Q: What is the target, and where does the binder sit?

A: It is an SCP2 sterol-binding domain-containing protein from Acidithiobacillus. The binder, a nanobody, is modelled against a helical face and the neighbouring strands. Every structure here, and every gain, loss or tie, is a computed estimate rather than a measurement.

Q: Here is the target: MERFLSIPWMEAYAAHCSADEALAAALKGFNASIEYGWLDTDYPNVYLTLVNGLPHGVTETLPKKAQLRVHASRETWMRIHQRELSGKKAFLTQQLQFRGSMLTLLKYMDPFNATFRRMGDIPANF

And the starting nanobody: QVQLQESGGGLVQAGGSLRLSCAASGRTSSLFAMGWFRQAPGKEREFVATVTSRSGYTVYADFVKGRFTLSRDNAKNMVYLQMNSLKPEDTAVYYCGAKGEGYVNVRVGFIDYWGQGTQVTVSS

Computed backbone of the complex, before any changes:
């Protein structure tokens, strides 16, 4: 069992999401690196790069630019992983801190919310 | 370069079981994922199951519904697909596939290495 948002965890998560045809279709046209981070722990940020909605790379090294950033406390990430709190609700209640294009977030809100739900499919330590 | 060799295919009655094996050789330390895909006559090759190298996480297609179990033996560079409760619609050529460096996804179009395939036929 890997730590949540570690490289091995994120690789499993990317593979899992890539096998979901409906999710891939909903993310078609999306090209960005997403920074996943923590508000209250020393764990490193992890970056997932999507090219036309499909996972391209996972790294802890800052890519040329991270167009979207999502950060949460350990507790908030645990609740999202346990599906006690949706990504959308976490964003609307400011428990998930978003930085990036609001137009992009709104355009892809539903598939992004689905990706947060998929996090609960991959076992994790916190 | 990675080479993949499947075995274990055959003819089985509906409700039966088969276990497929895939042996990997070559530069296997660079693989991101290994697993199984299948192709029925006249259809496109489709994802069945894969396991990621670093975490050992297994991804299954929805149609599997717990009937198939993918396991691995890292010491032997082997991946196994245990197929239970087989149905006639599971009839296909089953391919071992592996993803090397690059994209971190398991879709058919991104698989870098393929085996020759093994026929699975499920009779009613």
């Amino acid at each position: 069992m890997e730590r949540f948002l570690s490289i091995p965890w994120m690789e499993a998560y990317a593979a899992h999401c890539s096998a979901d045809e409906a999710l891939a279709a909903a993310l078609k046209g999306f090209n960005a690196s997403i920074e996943y981070g923590w508000l209250d722990t020393d764990y490193p940020n992890v970056y997932l790069t999507l090219v036309n909605g499909l996972p391209h790379g996972v790294t802890e090294t800052l890519p040329k630019k991270a167009q979207l950033r999502v950060h949460a406390s350990r507790e908030t990430w645990m609740r999202i992983h346990q599906r006690e709190l949706s990504g959308k609700k976490a964003f609307l209640t400011q428990q998930l801190q978003f930085r990036g294009s609001m137009l992009t977030l709104l355009k892809y809100m539903d598939p992004f919310n689905a990706t947060f739900r998929r996090m609960g499919d991959i076992p994790a330590n916190f | 370069q990675v080479q993949l060799q499947e075995s274990g295919g055959g003819l089985v009655q509906a409700g039966g079981s088969l276990r497929l094996s895939c042996a990997a050789s070559g530069r296997t330390s660079s693989l991101f994922a290994m697993g199984w895909f299948r192709q029925a006559p006249g259809k496109e090759r489709e994802f069945v199951a894969t396991v990621t190298s670093r975490s050992g996480y297994t991804v299954y297609a929805d149609f599997v519904k717990g009937r198939f179990t993918l396991s691995r033996d890292n010491a032997k560079n082997m991946v196994y697909l245990q197929m239970n409760s087989l149905k006639p619609e599971d009839t296909a050529v089953y391919y071992c596939g592996a993803k090397g460096e690059g994209y971190v996804n398991v879709r058919v179009g991104f698989i870098d290495y393929w085996g020759q395939g093994t026929q699975v036929t499920v009779s009613s």

How do they meet?

A: Numbering runs sequentially along each chain, without an antibody scheme. The binder's CDR1 and CDR2 loops cover the target helix around Glu11 and Ala15, while CDR3 spans from target Ser18 to the strand residues Leu54 through Val58.

Q: Binder Arg107, in CDR3, hydrogen-bonds to the target's Ser18 backbone, touches Leu54 and forms a salt bridge with Glu21. What does R107I do to binding?

A: It sharply weakens predicted binding, and no reliable pose emerges. Isoleucine's side chain can make neither polar contact, which probably explains the loss.

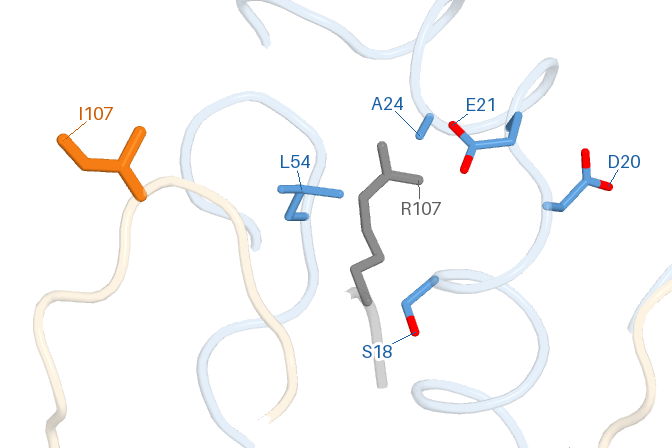
R107I overlaid on the earlier pose near target Ser18, Glu21 and Leu54, with the old side chain gray, the new one orange and target residues blue. Dashes in these pictures mark polar contacts in a single prediction; a bond that most other predictions lack is treated as absent in the text.

Q: Binder Phe32, in CDR1, rests against target Glu11 and Ala15, and binder Tyr103, in CDR3, against target His56. Would F32K with Y103W strengthen the grip?

A: No, predicted binding stays roughly where it was. Lys32 finds no lasting partner, while Trp103 meets target Ala15, perhaps compensating. Neither change is kept.

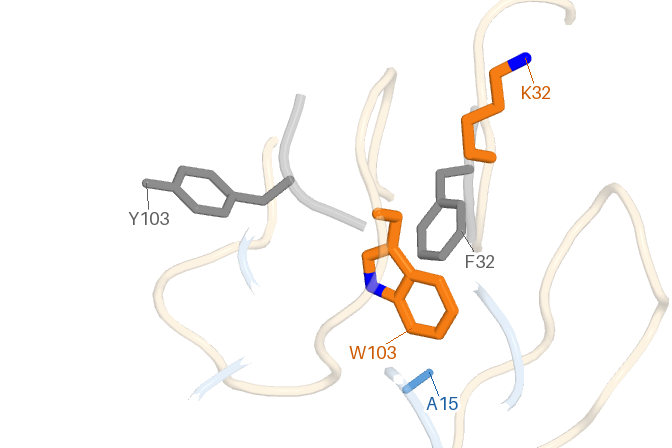
F32K and Y103W near target Ala15, with the old binder overlaid on the new pose.

Q: Binder Ser55, in CDR2, touches target Glu2 and Pro8. My colleague thinks S55T binds more poorly. Is that true?

A: Yes, the prediction agrees. Threonine touches the same residues, so the contacts don't explain the drop.

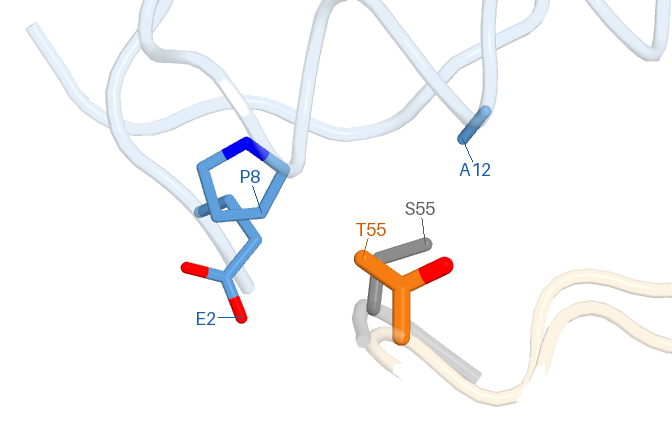
S55T beside target Glu2, Pro8 and Ala12.

Q: Binder Val104, in CDR3, nestles among target Ala14, Pro55, Gly57 and Val58. What does V104I do?

A: It weakens computed binding. Isoleucine gains target Ala15 and backbone hydrogen bonds to Ser18 and Pro55, but leaves Val58. Binder Asn105 loses its bond to target Pro55, and binder Val59 loses its helix contacts. The extra bulk may shift the binder's seating.

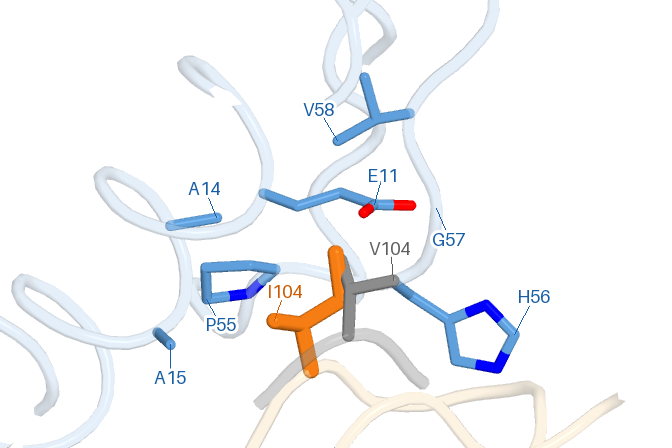
V104I among target Ala14, Ala15, Pro55 and Val58.

Q: Would Y103T, replacing the binder ring that leans on target His56, tighten the grip?

A: Yes, it strengthens predicted binding and becomes the current lead. Threonine still touches His56 and adds a hydrogen bond to the target's Pro55 backbone. A short side chain seems to put its hydroxyl within reach of the strand.

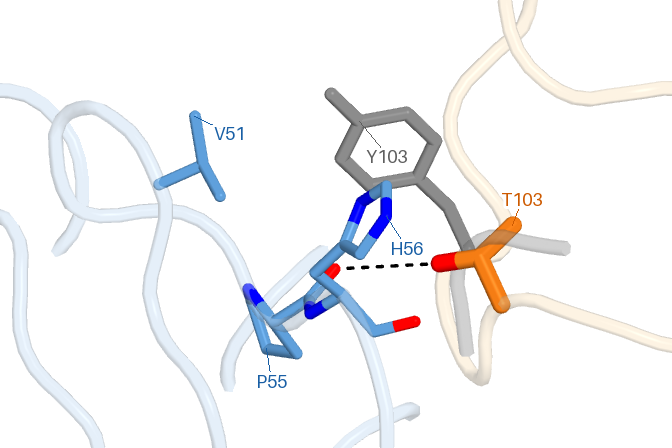
Y103T beside target Pro55 and His56.

Q: The next step combines T103R with R107N, altering that new bond and the binder's salt bridge to target Glu21. Is my colleague right to expect poorer binding?

A: Yes, far poorer in the prediction. Arg103 holds no stable contact, while Asn107 hydrogen-bonds to target Glu21 and the Ser18 backbone. This step alone cannot apportion the blame.

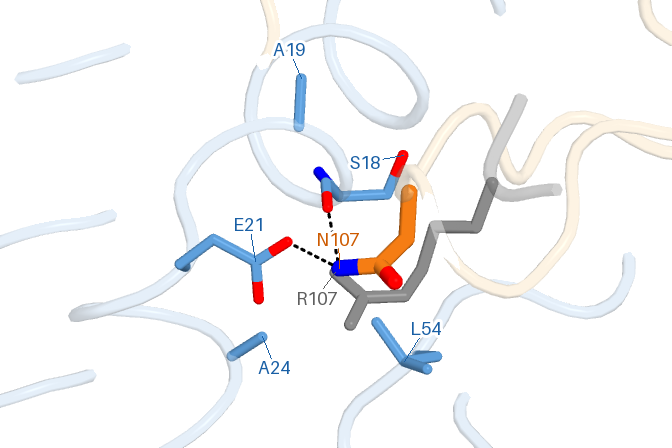
R107N, from the paired change, near target Ser18 and Glu21.

Q: What does R107N do alone, giving up that salt bridge?

A: Nothing notable; predicted binding holds steady, and the current lead keeps arginine. Asparagine hydrogen-bonds to target Ser18 and Glu21 and touches Leu54, so a neutral polar group apparently suffices. That implicates T103R in the previous loss.

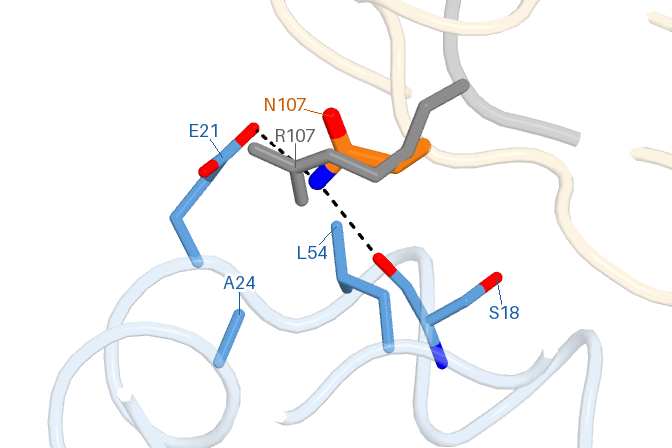
R107N alone near target Ser18, Glu21 and Leu54.

Q: Binder Gly102, in CDR3, only grazes target His56. Would G102S improve the hold?

A: No, it weakens the modelled grip. Serine makes the same faint contact, so the cost may lie in loop shape, since glycine allows backbone angles that other residues resist.

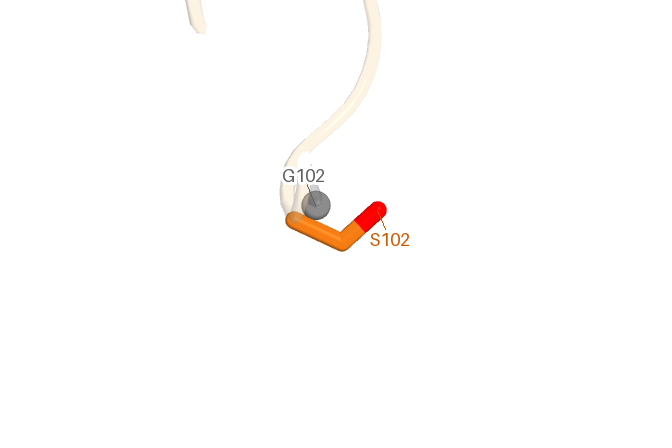
G102S, with no target residue close enough to draw.

Q: My colleague expects G102T, at that same glancing contact, to trail the current lead. Do you agree?

A: Yes, predicted binding falls. Threonine also just brushes target His56, again suggesting that the loop needs glycine's flexibility or small size.

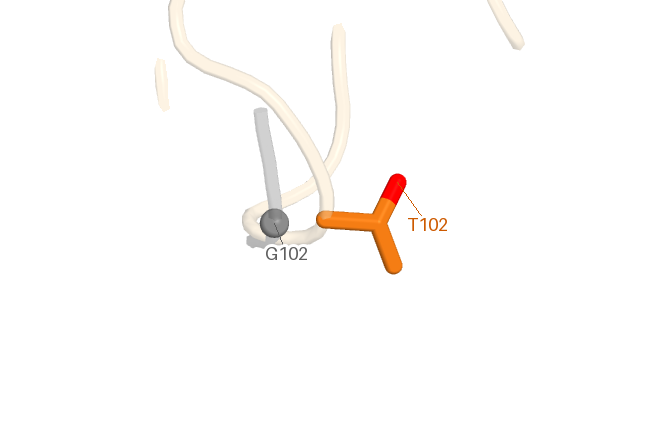
G102T, with no target residue near enough to show.

Q: Binder Asn105, in CDR3, touches target Ser18 and hydrogen-bonds to the Pro55 backbone. What does N105W do?

A: It greatly weakens predicted binding. Tryptophan settles against nothing, and binder Thr103 and Val104 lose target His56 and Gly57, respectively. The large ring probably cannot fit between helix and strand.

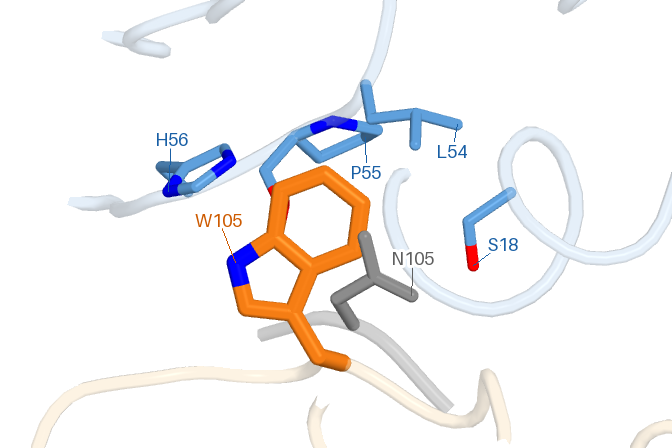
N105W near target Ser18, Leu54 and Pro55.

Q: Binder Arg54, in CDR2, touches target Pro8 and forms a salt bridge with Glu11, which binder Phe32 also contacts. Would F32H with R54H strengthen binding?

A: No, computed binding is about level, and neither is kept. Both histidines hydrogen-bond to target Glu11, and His54 still meets target Pro8. The new bonds may offset the lost salt bridge.

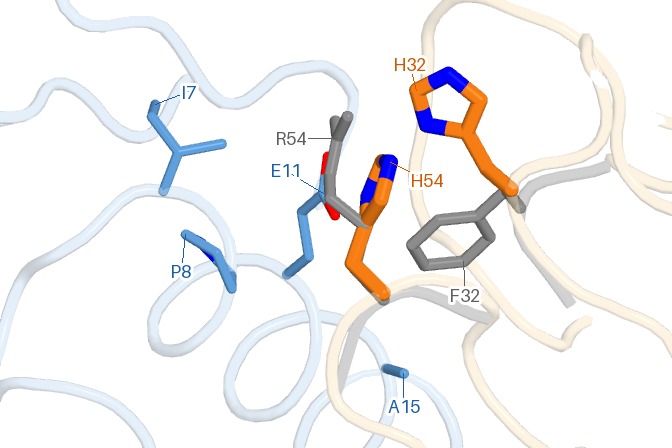
F32H and R54H around target Pro8, Glu11 and Ala15.

Q: Binder Tyr57, in CDR2, lies against target Ala12, His16, Ile122 and Pro123, hydrogen-bonding to His16. Y57I now comes with R107N, opposite target Glu21. Does the pair bind more poorly, as my colleague thinks?

A: No, it is predicted to bind more strongly, and both changes enter the current lead. Ile57 contacts target Glu2, Ala12 and Ile122, Asn107 repeats its hydrogen bonds, and binder Thr52 now reaches target Ala12. Since R107N alone is neutral, Y57I likely drives the gain, perhaps because a compact hydrophobic group seats CDR2 better.

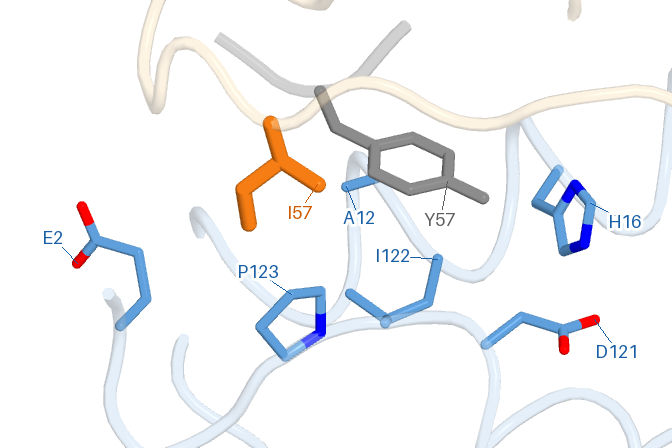
Y57I among target Glu2, Ala12, His16 and Ile122.

Q: Binder Asn105 now simply rests on target Pro55. What does N105I do?

A: It weakens predicted binding severely, leaving no trustworthy pose. With tryptophan also faring badly, asparagine's modest size, polarity or backbone preferences may support the loop.

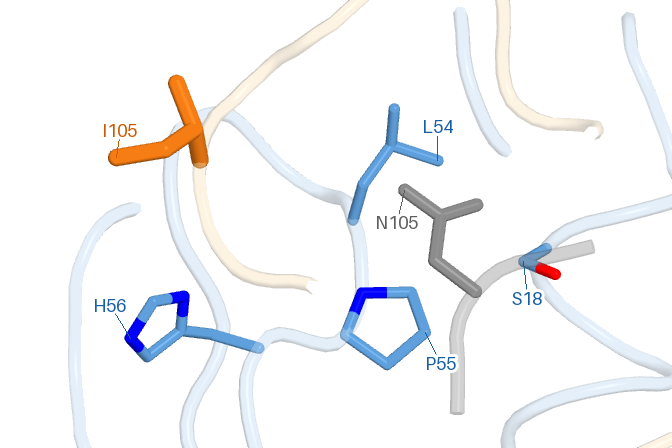
N105I overlaid on the earlier pose near target Ser18 and Pro55.

Q: Would T52V, where the binder's CDR2 meets target Ala12, strengthen the grip?

A: Yes, modelled binding improves, making this the current lead. Valine keeps that contact, and binder Val104 gains a backbone hydrogen bond with target Ala15. Swapping a hydroxyl for a methyl plausibly suits alanine's nonpolar surface while preserving shape.

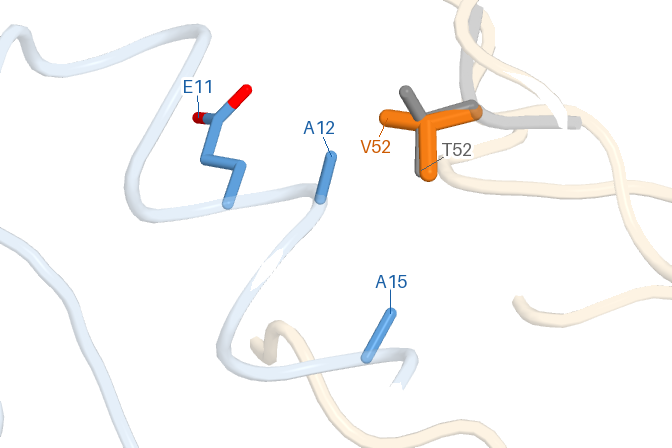
T52V beside target Glu11, Ala12 and Ala15.

Q: Binder Val104 now touches target Glu11, Ala14, Pro55 and Val58, and binder Phe110, in CDR3, touches target Leu54. My colleague suspects V104L with F110I binds more poorly. Your opinion?

A: The prediction supports your colleague. Leu104 keeps its partners and adds target Gly57, but Ile110 has no consistent contact, and binder Asn107 also loses target Leu54. Uncovering Leu54 may be the cost, though neither change is isolated.

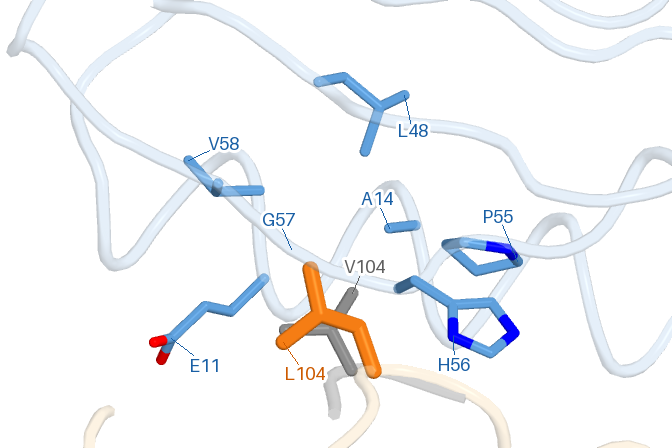
V104L among target Ala14, Pro55, Gly57 and Val58.

Q: What does F110W do, enlarging the binder ring on target Leu54?

A: It greatly weakens expected binding, and no dependable pose forms. There are no contacts to interpret, but tryptophan may be too bulky here.

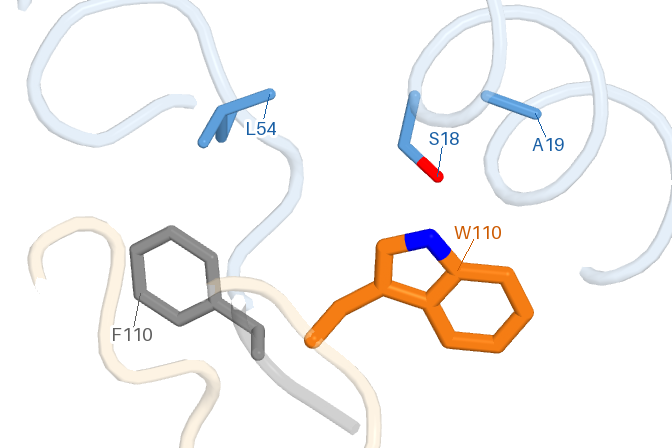
F110W overlaid on the earlier pose near target Ser18, Ala19 and Leu54.

Q: Would V104T, at the binder position between target Ala14 and Val58, strengthen the hold?

A: No, predicted binding hardly moves, and valine stays. Threonine loses target Ala14 but keeps the other contacts. Its outline resembles valine's, suggesting that shape matters more here than strict hydrophobicity.

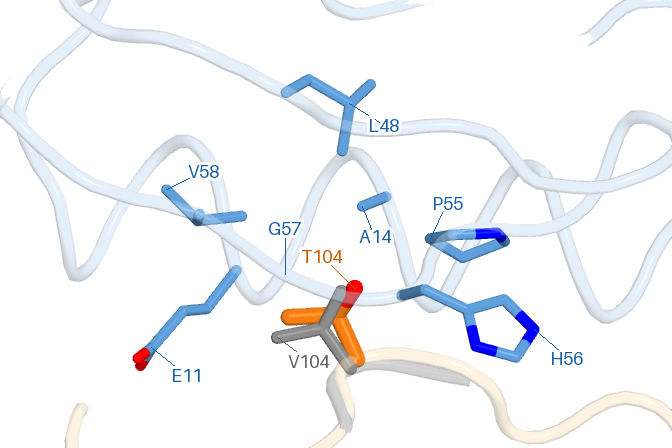
V104T among target Glu11, Ala14, Pro55 and Val58.

Q: G102L replaces the binder glycine skimming target His56. Is it weaker than the current lead, as my colleague believes?

A: Yes, far weaker by prediction, with no convincing pose. Like serine and threonine, leucine may disturb a loop shape that relies on glycine.

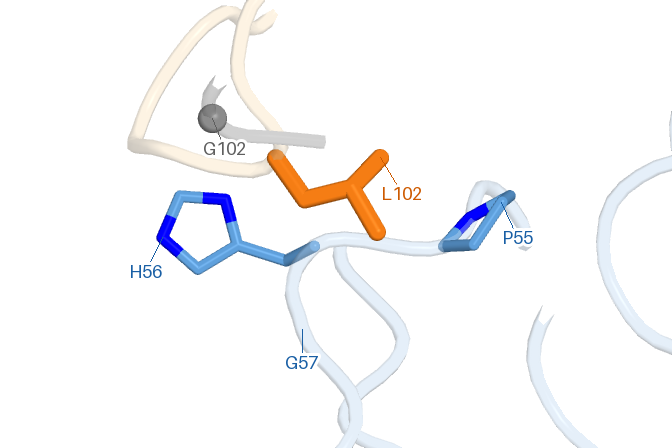
G102L overlaid on the earlier pose near target Pro55, His56 and Gly57.

Q: Which design comes out best?

A: The one carrying T52V, Y57I, Y103T and R107N. It is predicted to bind far better than the start, with a confidently modelled interface. Its sequence is: QVQLQESGGGLVQAGGSLRLSCAASGRTSSLFAMGWFRQAPGKEREFVATVVSRSGITVYADFVKGRFTLSRDNAKNMVYLQMNSLKPEDTAVYYCGAKGEGTVNVNVGFIDYWGQGTQVTVSS

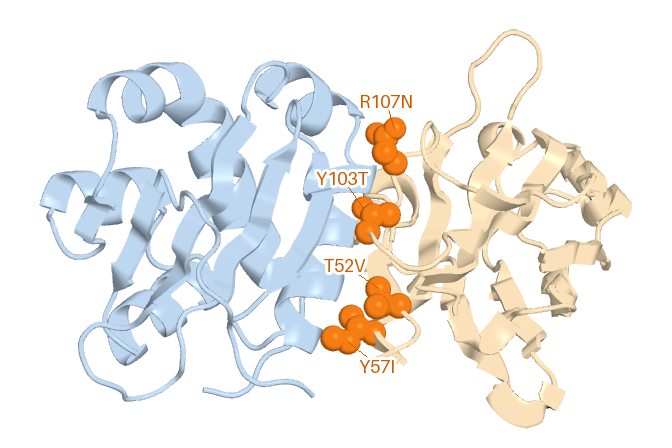
The final complex, with the target pale blue, the binder pale orange and the changed side chains as orange spheres.

Q: What does this target want from a binder?

A: The predictions favor compact hydrophobic side chains at binder positions 52 and 57, over the target's Ala12 and Ile122 patch. Binder Phe32 and Arg54 hold target Glu11, though a histidine pair does about as well.

In CDR3, they favor threonine at 103 to bond with the target's Pro55 backbone, and a valine-sized residue at 104. Position 107 suits a hydrogen-bond donor, asparagine or arginine, facing target Ser18 and Glu21, while phenylalanine at 110 covers target Leu54.

They also favor keeping binder Ser55, Gly102 and Asn105, and avoiding isoleucine at 104 or 107, tryptophan at 110 and probably arginine at 103. Across this site, close fit and well-placed polar groups appear to count for more than added bulk.